# Nanobody substitutions against an Erwinia PIR superfamily protein

Target, a PIR superfamily protein from Erwinia (possibly a single domain): MQNDDSKRCLNISPVKEVSACLHSSEMEKKREYNNAYTAFIKNINLNKKDFINYDDVINGISKAKEFYDGYIRNECFAFASQLIKDSPAYQGIYSQCMINFYRQRIDFYKTYDFE

Starting nanobody, numbered sequentially rather than by an antibody scheme: QVQLVESGGGLVQAGGSLRLSCTASGRLSRPFLYAWFRQAPGKEREFLATVLVALNLTYYMDSVKGRFTISRDKGKNTVYLQMDSLKPEDTAVYYCTALDADDEETSYWGQGTQVTVSS

Backbone model:
């Protein structure tokens, strides 16, 4: 569960530079996450005839993404809130937390294989 | 003022183990991260491992992953580096570093502890 992209941010200093680096990495990971979702949906659509309940599969996957986005925002907000709100440290913790969740879900989208 | 003091270095044979300690004192009131670096003679300083305190998550460079373990004892303001399966190329001065969430423009460094791995 290590995030190789964010490691380059964790070897620099001070906190405000670490946090700026993590924010940039979060934005990149968010794009990768959304692209992985889109590719996952595209693969389902290319094999539409292989699903006896296609509408339920698509609607379920779409709803699952919506809930995952909400879940991770709230959890990362909670962990970052151990620090002074809007500080660089707060923002860095939020960003690293989001990076980890995006990476986990990207891995799921890229490795899950429908039967 | 915050002071970081490393200990636990020494001479060890290849394949052996050492545990480094780093104790923070002073006003490190809200740790953001702790990290370990090392520097071999004539080489650039190398980042090894970090723990991001608020998330309780650890990260390792590939060169030490699986052999080194970073951990904390928050009751003692101490961070550790357990080093197993040591190799001669691990010979270096090891430094503990810290970033304080409330001192966002300063990093803290220890004086270093020598680790020598003989073949």
């Amino acid at each position: 569960m290590q995030n190789d992209d964010s490691k380059r941010c964790l070897n620099i200093s001070p906190v405000k530079e670490v946090s700026a680096c993590l924010h940039s990495s979060e934005m990149e990971k968010k794009r990768e996450y959304n692209n992985a979702y889109t590719a996952f949906i595209k693969n389902i659509n290319l094999n539409k005839k292989d699903f006896i309940n296609y509408d339920d599969v698509i609607n379920g996957i779409s709803k699952a993404k919506e809930f995952y986005d909400g879940y991770i925002r709230n959890e990362c907000f909670a962990f970052a809130s151990q620090l002074i709100k809007d500080s660089p440290a707060y923002q860095g913790i939020y960003s690293q937390c989001m990076i980890n969740f995006y990476r986990q879900r990207i891995d799921f989208y890229k490795t899950y294989d429908f039967e | 003022q915050v002071q970081l003091v490393e200990s636990g270095g020494g001479l060890v044979q290849a394949g052996g183990s050492l545990r480094l300690s780093c104790t923070a004192s002073g006003r490190l009131s809200r740790p953001f991260l702790y990290a370990w670096f090392r520097q071999a003679p004539g080489k650039e300083r190398e980042f090894l491992a970090t723990v991001l305190v608020a998330l309780n998550l650890t990260y390792y460079m590939d060169s030490v992953k699986g052999r080194f373990t970073i951990s904390r004892d928050k009751g003692k303001n101490t961070v550790y580096l357990q080093m197993d399966s040591l190799k001669p190329e691990d010979t270096a001065v090891y430094y503990c570093t810290a970033l304080d969430a409330d001192d966002e423009e300063t990093s803290y460094w220890g004086q270093g502890t020598q680790v020598t791995v003989s073949s």

All structures and binding changes here are computational predictions, not measurements.

## Mutant 1

Binder Phe32 (CDR1) touches target Val15, Val18, Ala89 and Ile93, while Leu55 (CDR2) touches target Phe79, Ile93, Gln96 and Cys97. What are Phe32 to Val and Leu55 to Asp predicted to do to the interaction with the target?

Result: They loosen the predicted interaction, so the starting design remains the parent sequence. The nanobody adopts a different pose, with Val32 reaching only Ile93 and Asp55 making no stable contact. A smaller side chain and a charge both seem ill suited to these largely nonpolar patches.

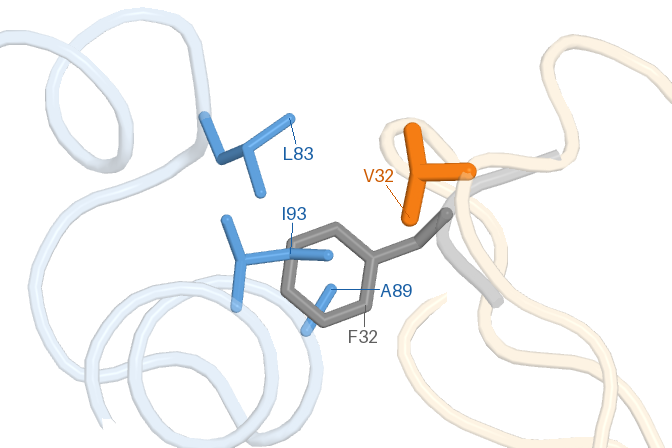
Phe32 to Val near target Leu83, Ala89 and Ile93, with the old binder overlaid on the new pose (old side chain gray, new orange, target residues blue). Only one of the repeated predictions is pictured each time, with dashes for its possible hydrogen bonds; the text goes by what most predictions agree on, which may be fewer bonds.

## Mutant 2

Binder Leu57 (CDR2) only grazes target Asn100. Relative to the parent sequence, is the Leu57 to Gln mutant predicted to bind more tightly or more loosely?

Result: Neither; predicted affinity is about the same, and the parent stays. Gln57 hydrogen-bonds to Asn100, but binder Tyr59 loses its own bond to that residue, so the changes may cancel.

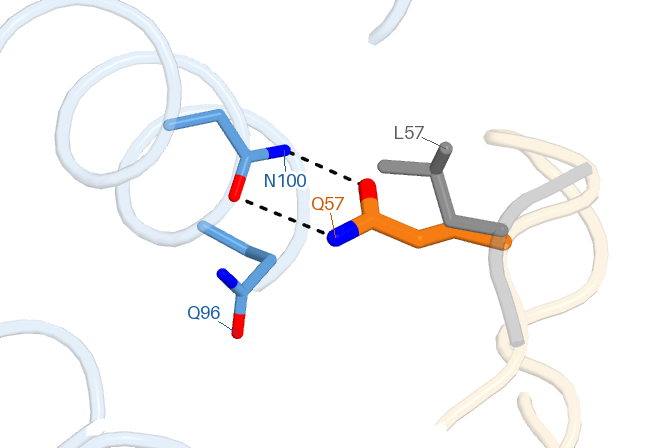
Leu57 to Gln beside target Gln96 and Asn100.

## Mutant 3

Binder Leu52 (CDR2) rests against target Leu10 and Gln96. Binder Glu104 (CDR3) forms backbone-to-backbone hydrogen bonds with target Val15 and Lys16 and touches Val15 and Pro88. What do Leu52 to Ile and Glu104 to Asp do to binding?

Result: Nothing notable; predicted binding holds steady, and neither is kept. Both new residues preserve the old contacts, plausibly because Ile matches Leu in size and backbone bonds do not require a long side chain. Elsewhere, binder Ala101 meets target Leu83, and Tyr59 loses its bond to Asn100.

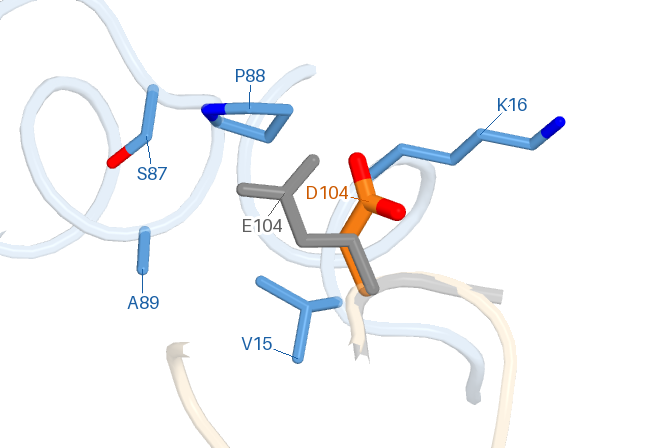
Glu104 to Asp near target Val15, Lys16 and Pro88.

## Mutant 4

Binder Glu104 lies along target Val15, Lys16 and Pro88, and Ser107 (CDR3) just brushes target Ser13. What do Glu104 to Asp and Ser107 to Thr do to the interaction?

Result: The predicted interaction holds, and the parent is unchanged. Asp104 keeps the backbone bonds and adds contact with Lys16, Thr107 touches and hydrogen-bonds to Ser13, and binder Ala101 meets Leu83. These contacts do not explain the lack of a gain.

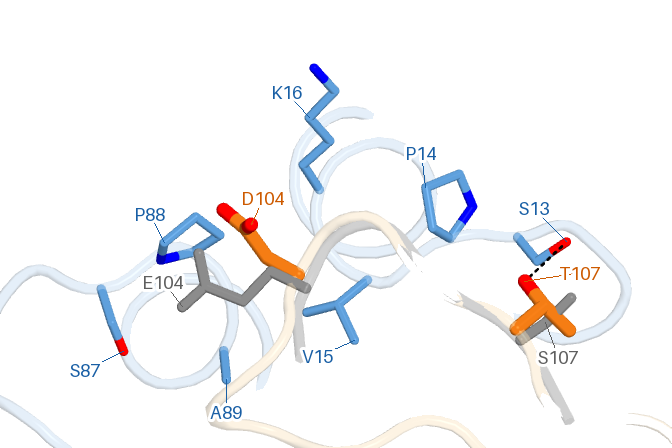
Glu104 to Asp and Ser107 to Thr along target Ser13, Pro14, Val15, Lys16 and Pro88.

## Mutant 5

Binder Tyr59 (CDR2) touches target Gln2, Leu10 and Gln96 and hydrogen-bonds to Gln96 and Asn100; Glu104 pairs with the backbone of target Val15 and Lys16. Is the mutant with Tyr59 to Thr and Glu104 to Asp a tighter or a looser binder?

Result: Tighter, by prediction, and it becomes the parent sequence. Thr59 touches only target Lys7, while Asp104 retains the Val15 backbone bond and the Pro88 contact. Binder Leu33 now reaches Leu10, and Leu57 reaches Gln96. Removing the bulky ring may let these neighbors settle closer, though neither substitution is tested alone.

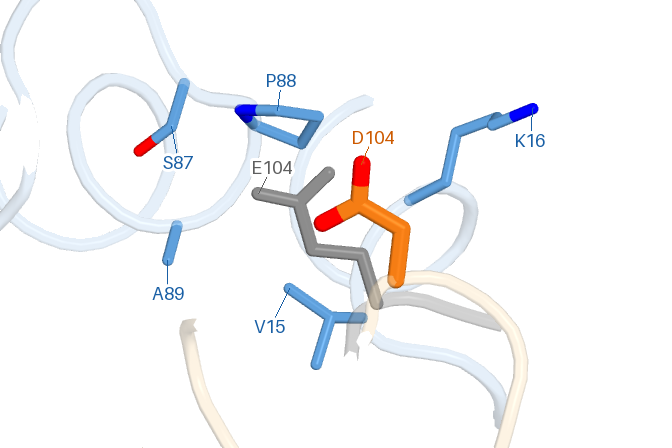
Glu104 to Asp beside target Val15, Lys16 and Pro88.

## Mutant 6

Binder Leu55 sits among target Phe79, Ile93, Gln96 and Cys97, and Thr59 touches target Lys7. What do Leu55 to Phe and Thr59 to Tyr do to binding?

Result: They weaken predicted binding and are discarded. Both rings keep the same partners, and binder Thr50 and Leu57 gain interactions with Leu10. However, binder Ala54 loses its backbone hydrogen bond to target Gln82, and framework Phe37 leaves target Asn11. Either ring could be crowding the interface.

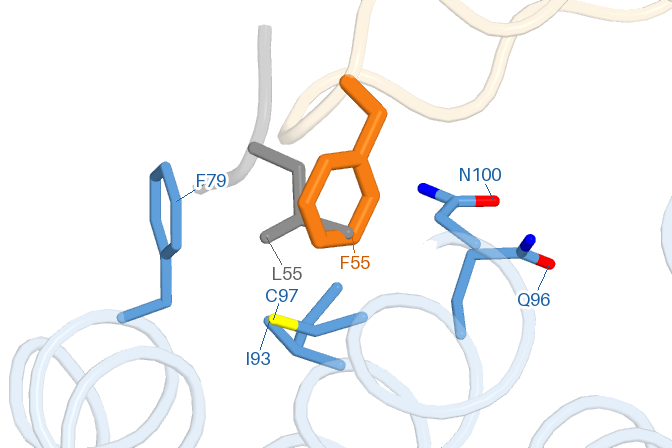
Leu55 to Phe among target Phe79, Ile93, Gln96 and Cys97.

## Mutant 7

Binder Leu55 again starts against target Phe79, Ile93, Gln96 and Cys97. What does Leu55 to Val alone do to the interaction?

Result: It greatly loosens the predicted interaction, and the parent stays. Val55 reaches only Phe79, while binder Leu33 leaves target Leu10 and framework Phe47 leaves Asn11. Valine is nonpolar but probably too short. Together with the Asp and Phe mutants, this suggests a site that suits leucine's particular shape.

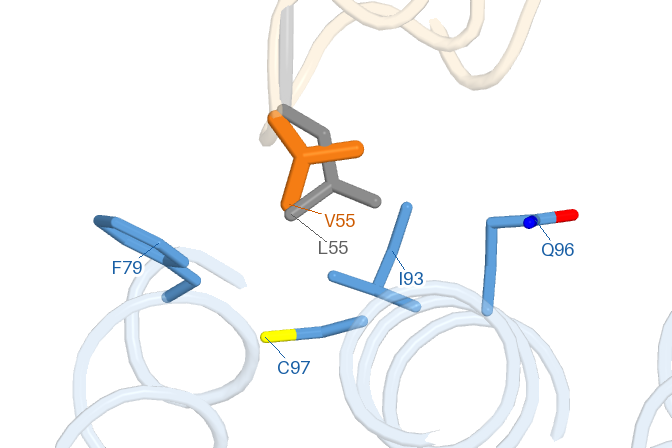
Leu55 to Val facing target Phe79, Ile93, Gln96 and Cys97.

## Mutant 8

In CDR2, binder Thr50 touches target Leu10, and Leu52 spans Leu10, Ile93 and Gln96. Do Thr50 to Leu and Leu52 to Val make a tighter or a looser binder?

Result: Far looser in the model, so both are dropped. Each still touches Leu10, but Val52 falls short of Ile93 and Gln96, and the Leu33 and Phe47 contacts disappear again. Lost reach at 52, added bulk at 50, or both may be responsible.

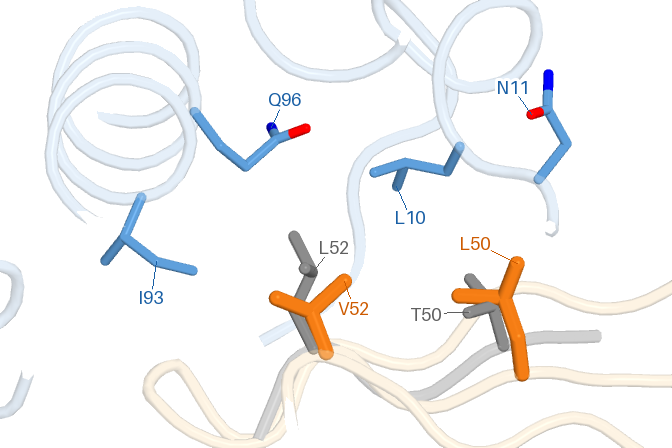
Thr50 to Leu and Leu52 to Val near target Leu10, Asn11, Ile93 and Gln96.

## Mutant 9

Binder Thr50 leans on target Leu10, and Leu99 (CDR3) covers target Ser13, Pro14 and Val15. What do Thr50 to Gly and Leu99 to Phe do to binding?

Result: They weaken predicted binding, and the parent stands. Gly50 has no lasting target contact, while Phe99 finds only the partners leucine had. Losing the side chain against Leu10 is a plausible cost, but the ring may also fit less well.

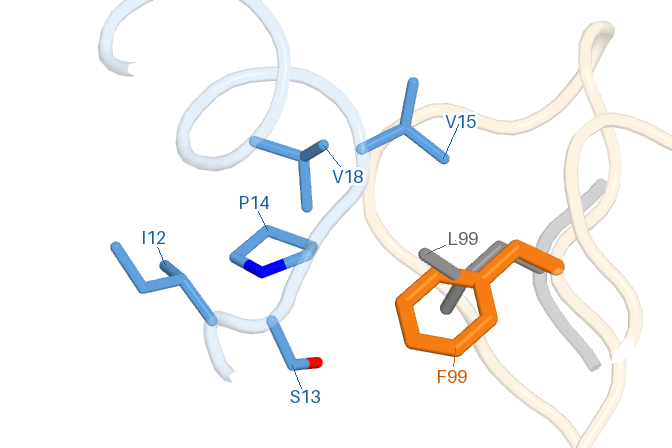
Leu99 to Phe over target Ser13, Pro14 and Val15.

## Mutant 10

The ring of binder Phe32 lies against target Val15, Val18, Ala89 and Ile93. What does Phe32 to Leu do to the interaction?

Result: It sharply loosens the predicted interaction and is rejected. The model finds no reliable placement for the nanobody, so new contacts cannot be assigned. Nonpolar character alone seems insufficient; a broad, flat ring may be needed to bridge this patch.

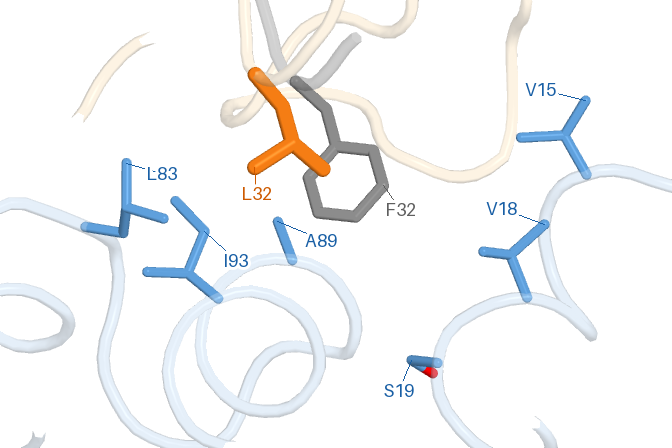
Phe32 to Leu with target Val15, Val18, Ala89 and Ile93.

## Mutant 11

Binder Ala54 (CDR2) touches target Ile93 and forms a backbone hydrogen bond to Gln82, while Leu57 touches target Gln96. Is the mutant with Ala54 to Gln and Leu57 to Gln a tighter or a looser binder?

Result: It is predicted to be tighter and becomes the parent sequence. Gln54 keeps alanine's interactions and extends across Gln82 and Leu83. Gln57 stays against Gln96 and hydrogen-bonds to Asn100, this time with no Tyr59 bond to lose. Either addition could help.

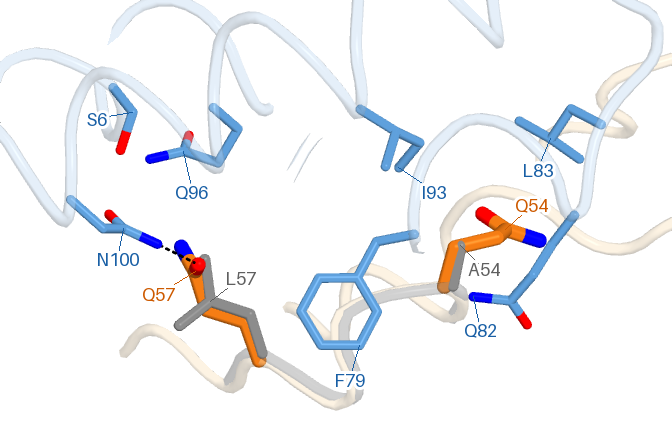
Ala54 to Gln and Leu57 to Gln near target Gln82, Leu83, Ile93, Gln96 and Asn100.

## Mutant 12

Binder Phe32 covers target Val15, Val18, Ala89 and Ile93, and Thr59 meets target Lys7. What do Phe32 to Val and Thr59 to Leu do to binding?

Result: Predicted binding weakens, and neither is kept. The pose shifts: Val32 touches Leu83, Ala89 and Ile93, and Leu59 only skims Leu10 and Gln96. Binder Phe47, Met61 and Glu105 gain contacts, but Leu52 and Gln54 leave Ile93, and Gln57 leaves Gln96. This fits a need for the Phe32 ring, although Leu59 may share the cost.

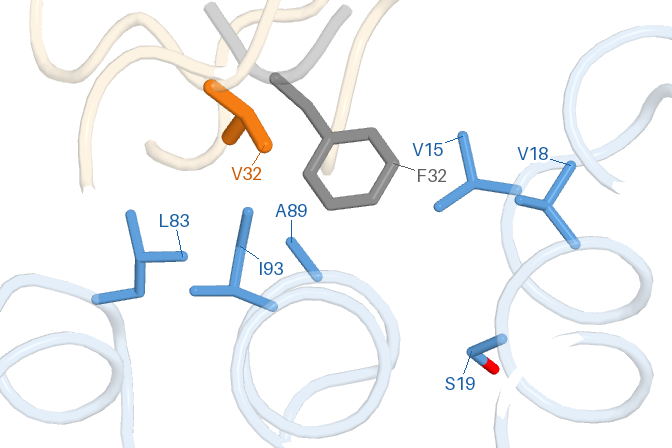
Phe32 to Val near target Val15, Val18, Leu83, Ala89 and Ile93.

## Mutant 13

In the current parent, binder Ser107 makes only glancing contact with target Ile12. What does Ser107 to Thr do to the interaction?

Result: It tightens the predicted interaction, giving a new parent sequence. Thr107 rests against target Ser13 and hydrogen-bonds to it; the added methyl group may help position the hydroxyl. The same contacts brought no gain in mutant 4, so the benefit seems to depend on the surrounding sequence.

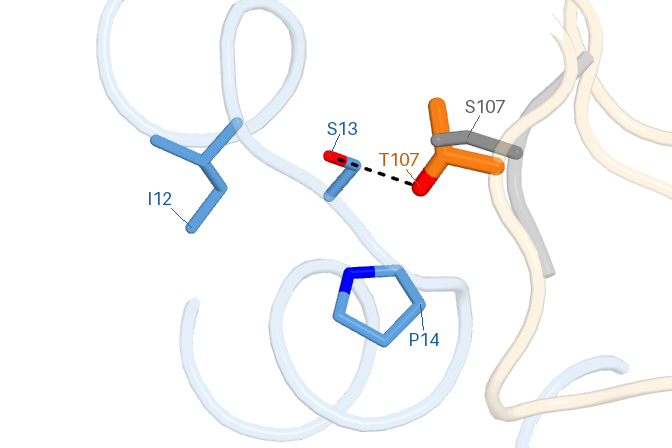
Ser107 to Thr beside target Ile12, Ser13 and Pro14.

## Mutant 14

Binder Gln54 touches target Gln82, Leu83 and Ile93, with a backbone hydrogen bond to Gln82. Is the Gln54 to Trp mutant a tighter or a looser binder?

Result: Looser, as modelled, and Gln54 stays. Trp54 touches the same residues but loses the backbone bond. Binder Arg30 and Ala101 also leave Leu83, and Leu52 leaves Leu10. The large, rigid ring probably pushes its neighbors off the target.

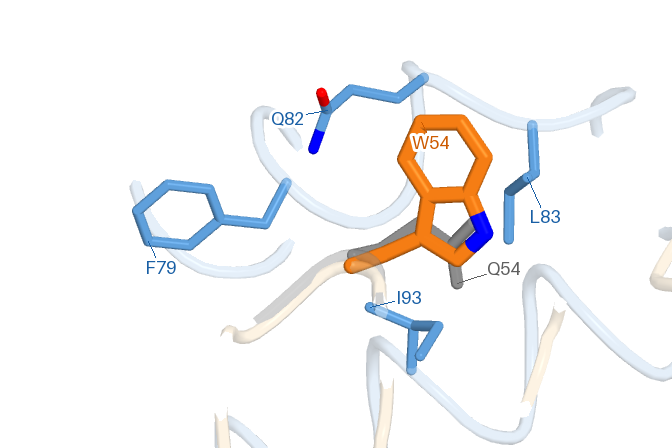
Gln54 to Trp against target Phe79, Gln82, Leu83 and Ile93.

## Mutant 15

Binder Ala101 (CDR3) sits against target Leu83. What does Ala101 to Gln do to binding?

Result: It weakens predicted binding, so Ala101 is retained. Gln101 keeps Leu83, reaches target Ile84 and hydrogen-bonds to its backbone. These added contacts do not explain the decline; partly burying a polar group beside nonpolar side chains is one possible cost.

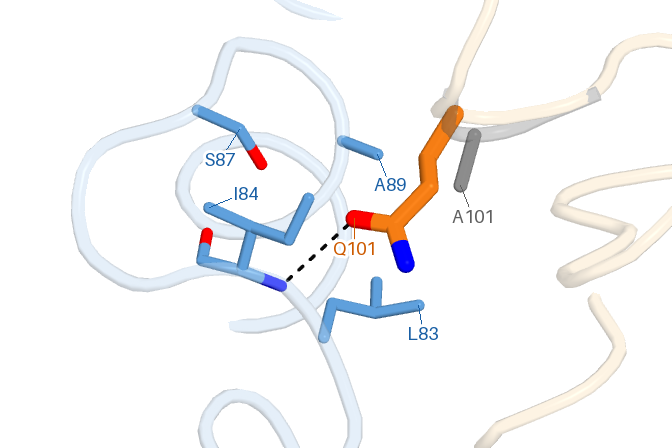
Ala101 to Gln beside target Leu83 and Ile84.

## Mutant 16

Binder Gln54 stretches over target Gln82, Leu83 and Ile93. What does Gln54 to Ala do to the interaction?

Result: It loosens the predicted interaction, and the parent stays. Ala54 keeps the backbone bond and the Ile93 contact but no longer lies against Gln82 and Leu83. This reversal isolates a contribution from Gln54, which seems to offer reach without tryptophan's bulk.

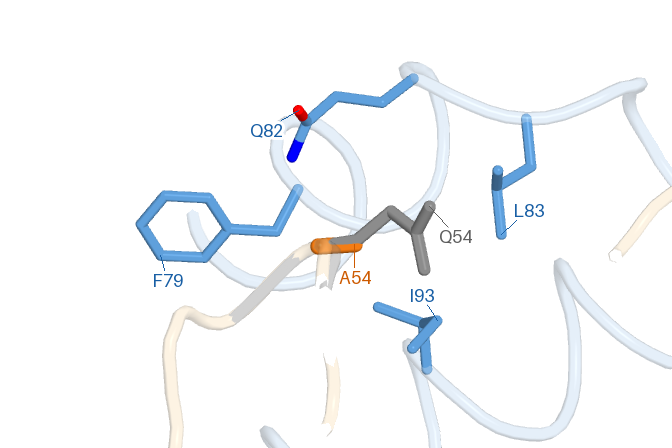
Gln54 to Ala near target Gln82, Leu83 and Ile93.

## The final design and what the target favors

The best design is mutant 13, predicted to bind far better than the start. It carries Ala54 to Gln, Leu57 to Gln, Tyr59 to Thr, Glu104 to Asp and Ser107 to Thr.

Final sequence: QVQLVESGGGLVQAGGSLRLSCTASGRLSRPFLYAWFRQAPGKEREFLATVLVQLNQTTYMDSVKGRFTISRDKGKNTVYLQMDSLKPEDTAVYYCTALDADDDETTYWGQGTQVTVSS

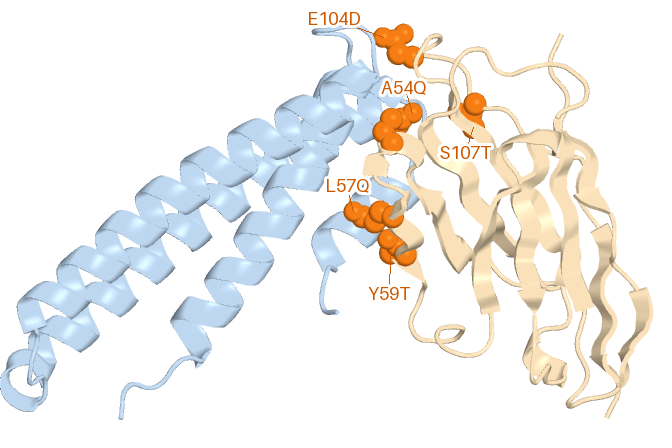
The final complex, with the target pale blue, the binder pale orange and side chains that differ from the start as orange spheres.

The predictions favor a closely fitted nonpolar core around target Ile93. Binder position 32 prefers phenylalanine against Val15 and Ala89, and position 55 prefers leucine against Phe79 and Cys97. Position 52 appears to need the reach of leucine or isoleucine between target Leu10 and Gln96, with Thr50 also against Leu10.

Around that core, they favor moderately sized polar residues: binder Gln54 over target Gln82 and Leu83, and Thr107 at Ser13. Gln57 at Asn100 and Thr59 at Lys7 also fit, though their separate benefits are unproven. Either Asp or Glu at 104 supports backbone pairing with target Val15 and Lys16. The salt bridges from binder Asp62 to Lys7 and Glu105 to Lys16 are present in both the starting and final designs but are untested.

The predictions argue against shrinking binder residues 32 or 55, placing tryptophan at 54, or putting glutamine at 101. Paired substitutions also suggest caution with a charge or ring at 55, valine at 52, and leucine or glycine at 50. An extra contact is no guarantee of tighter predicted binding, especially when neighboring residues lose theirs.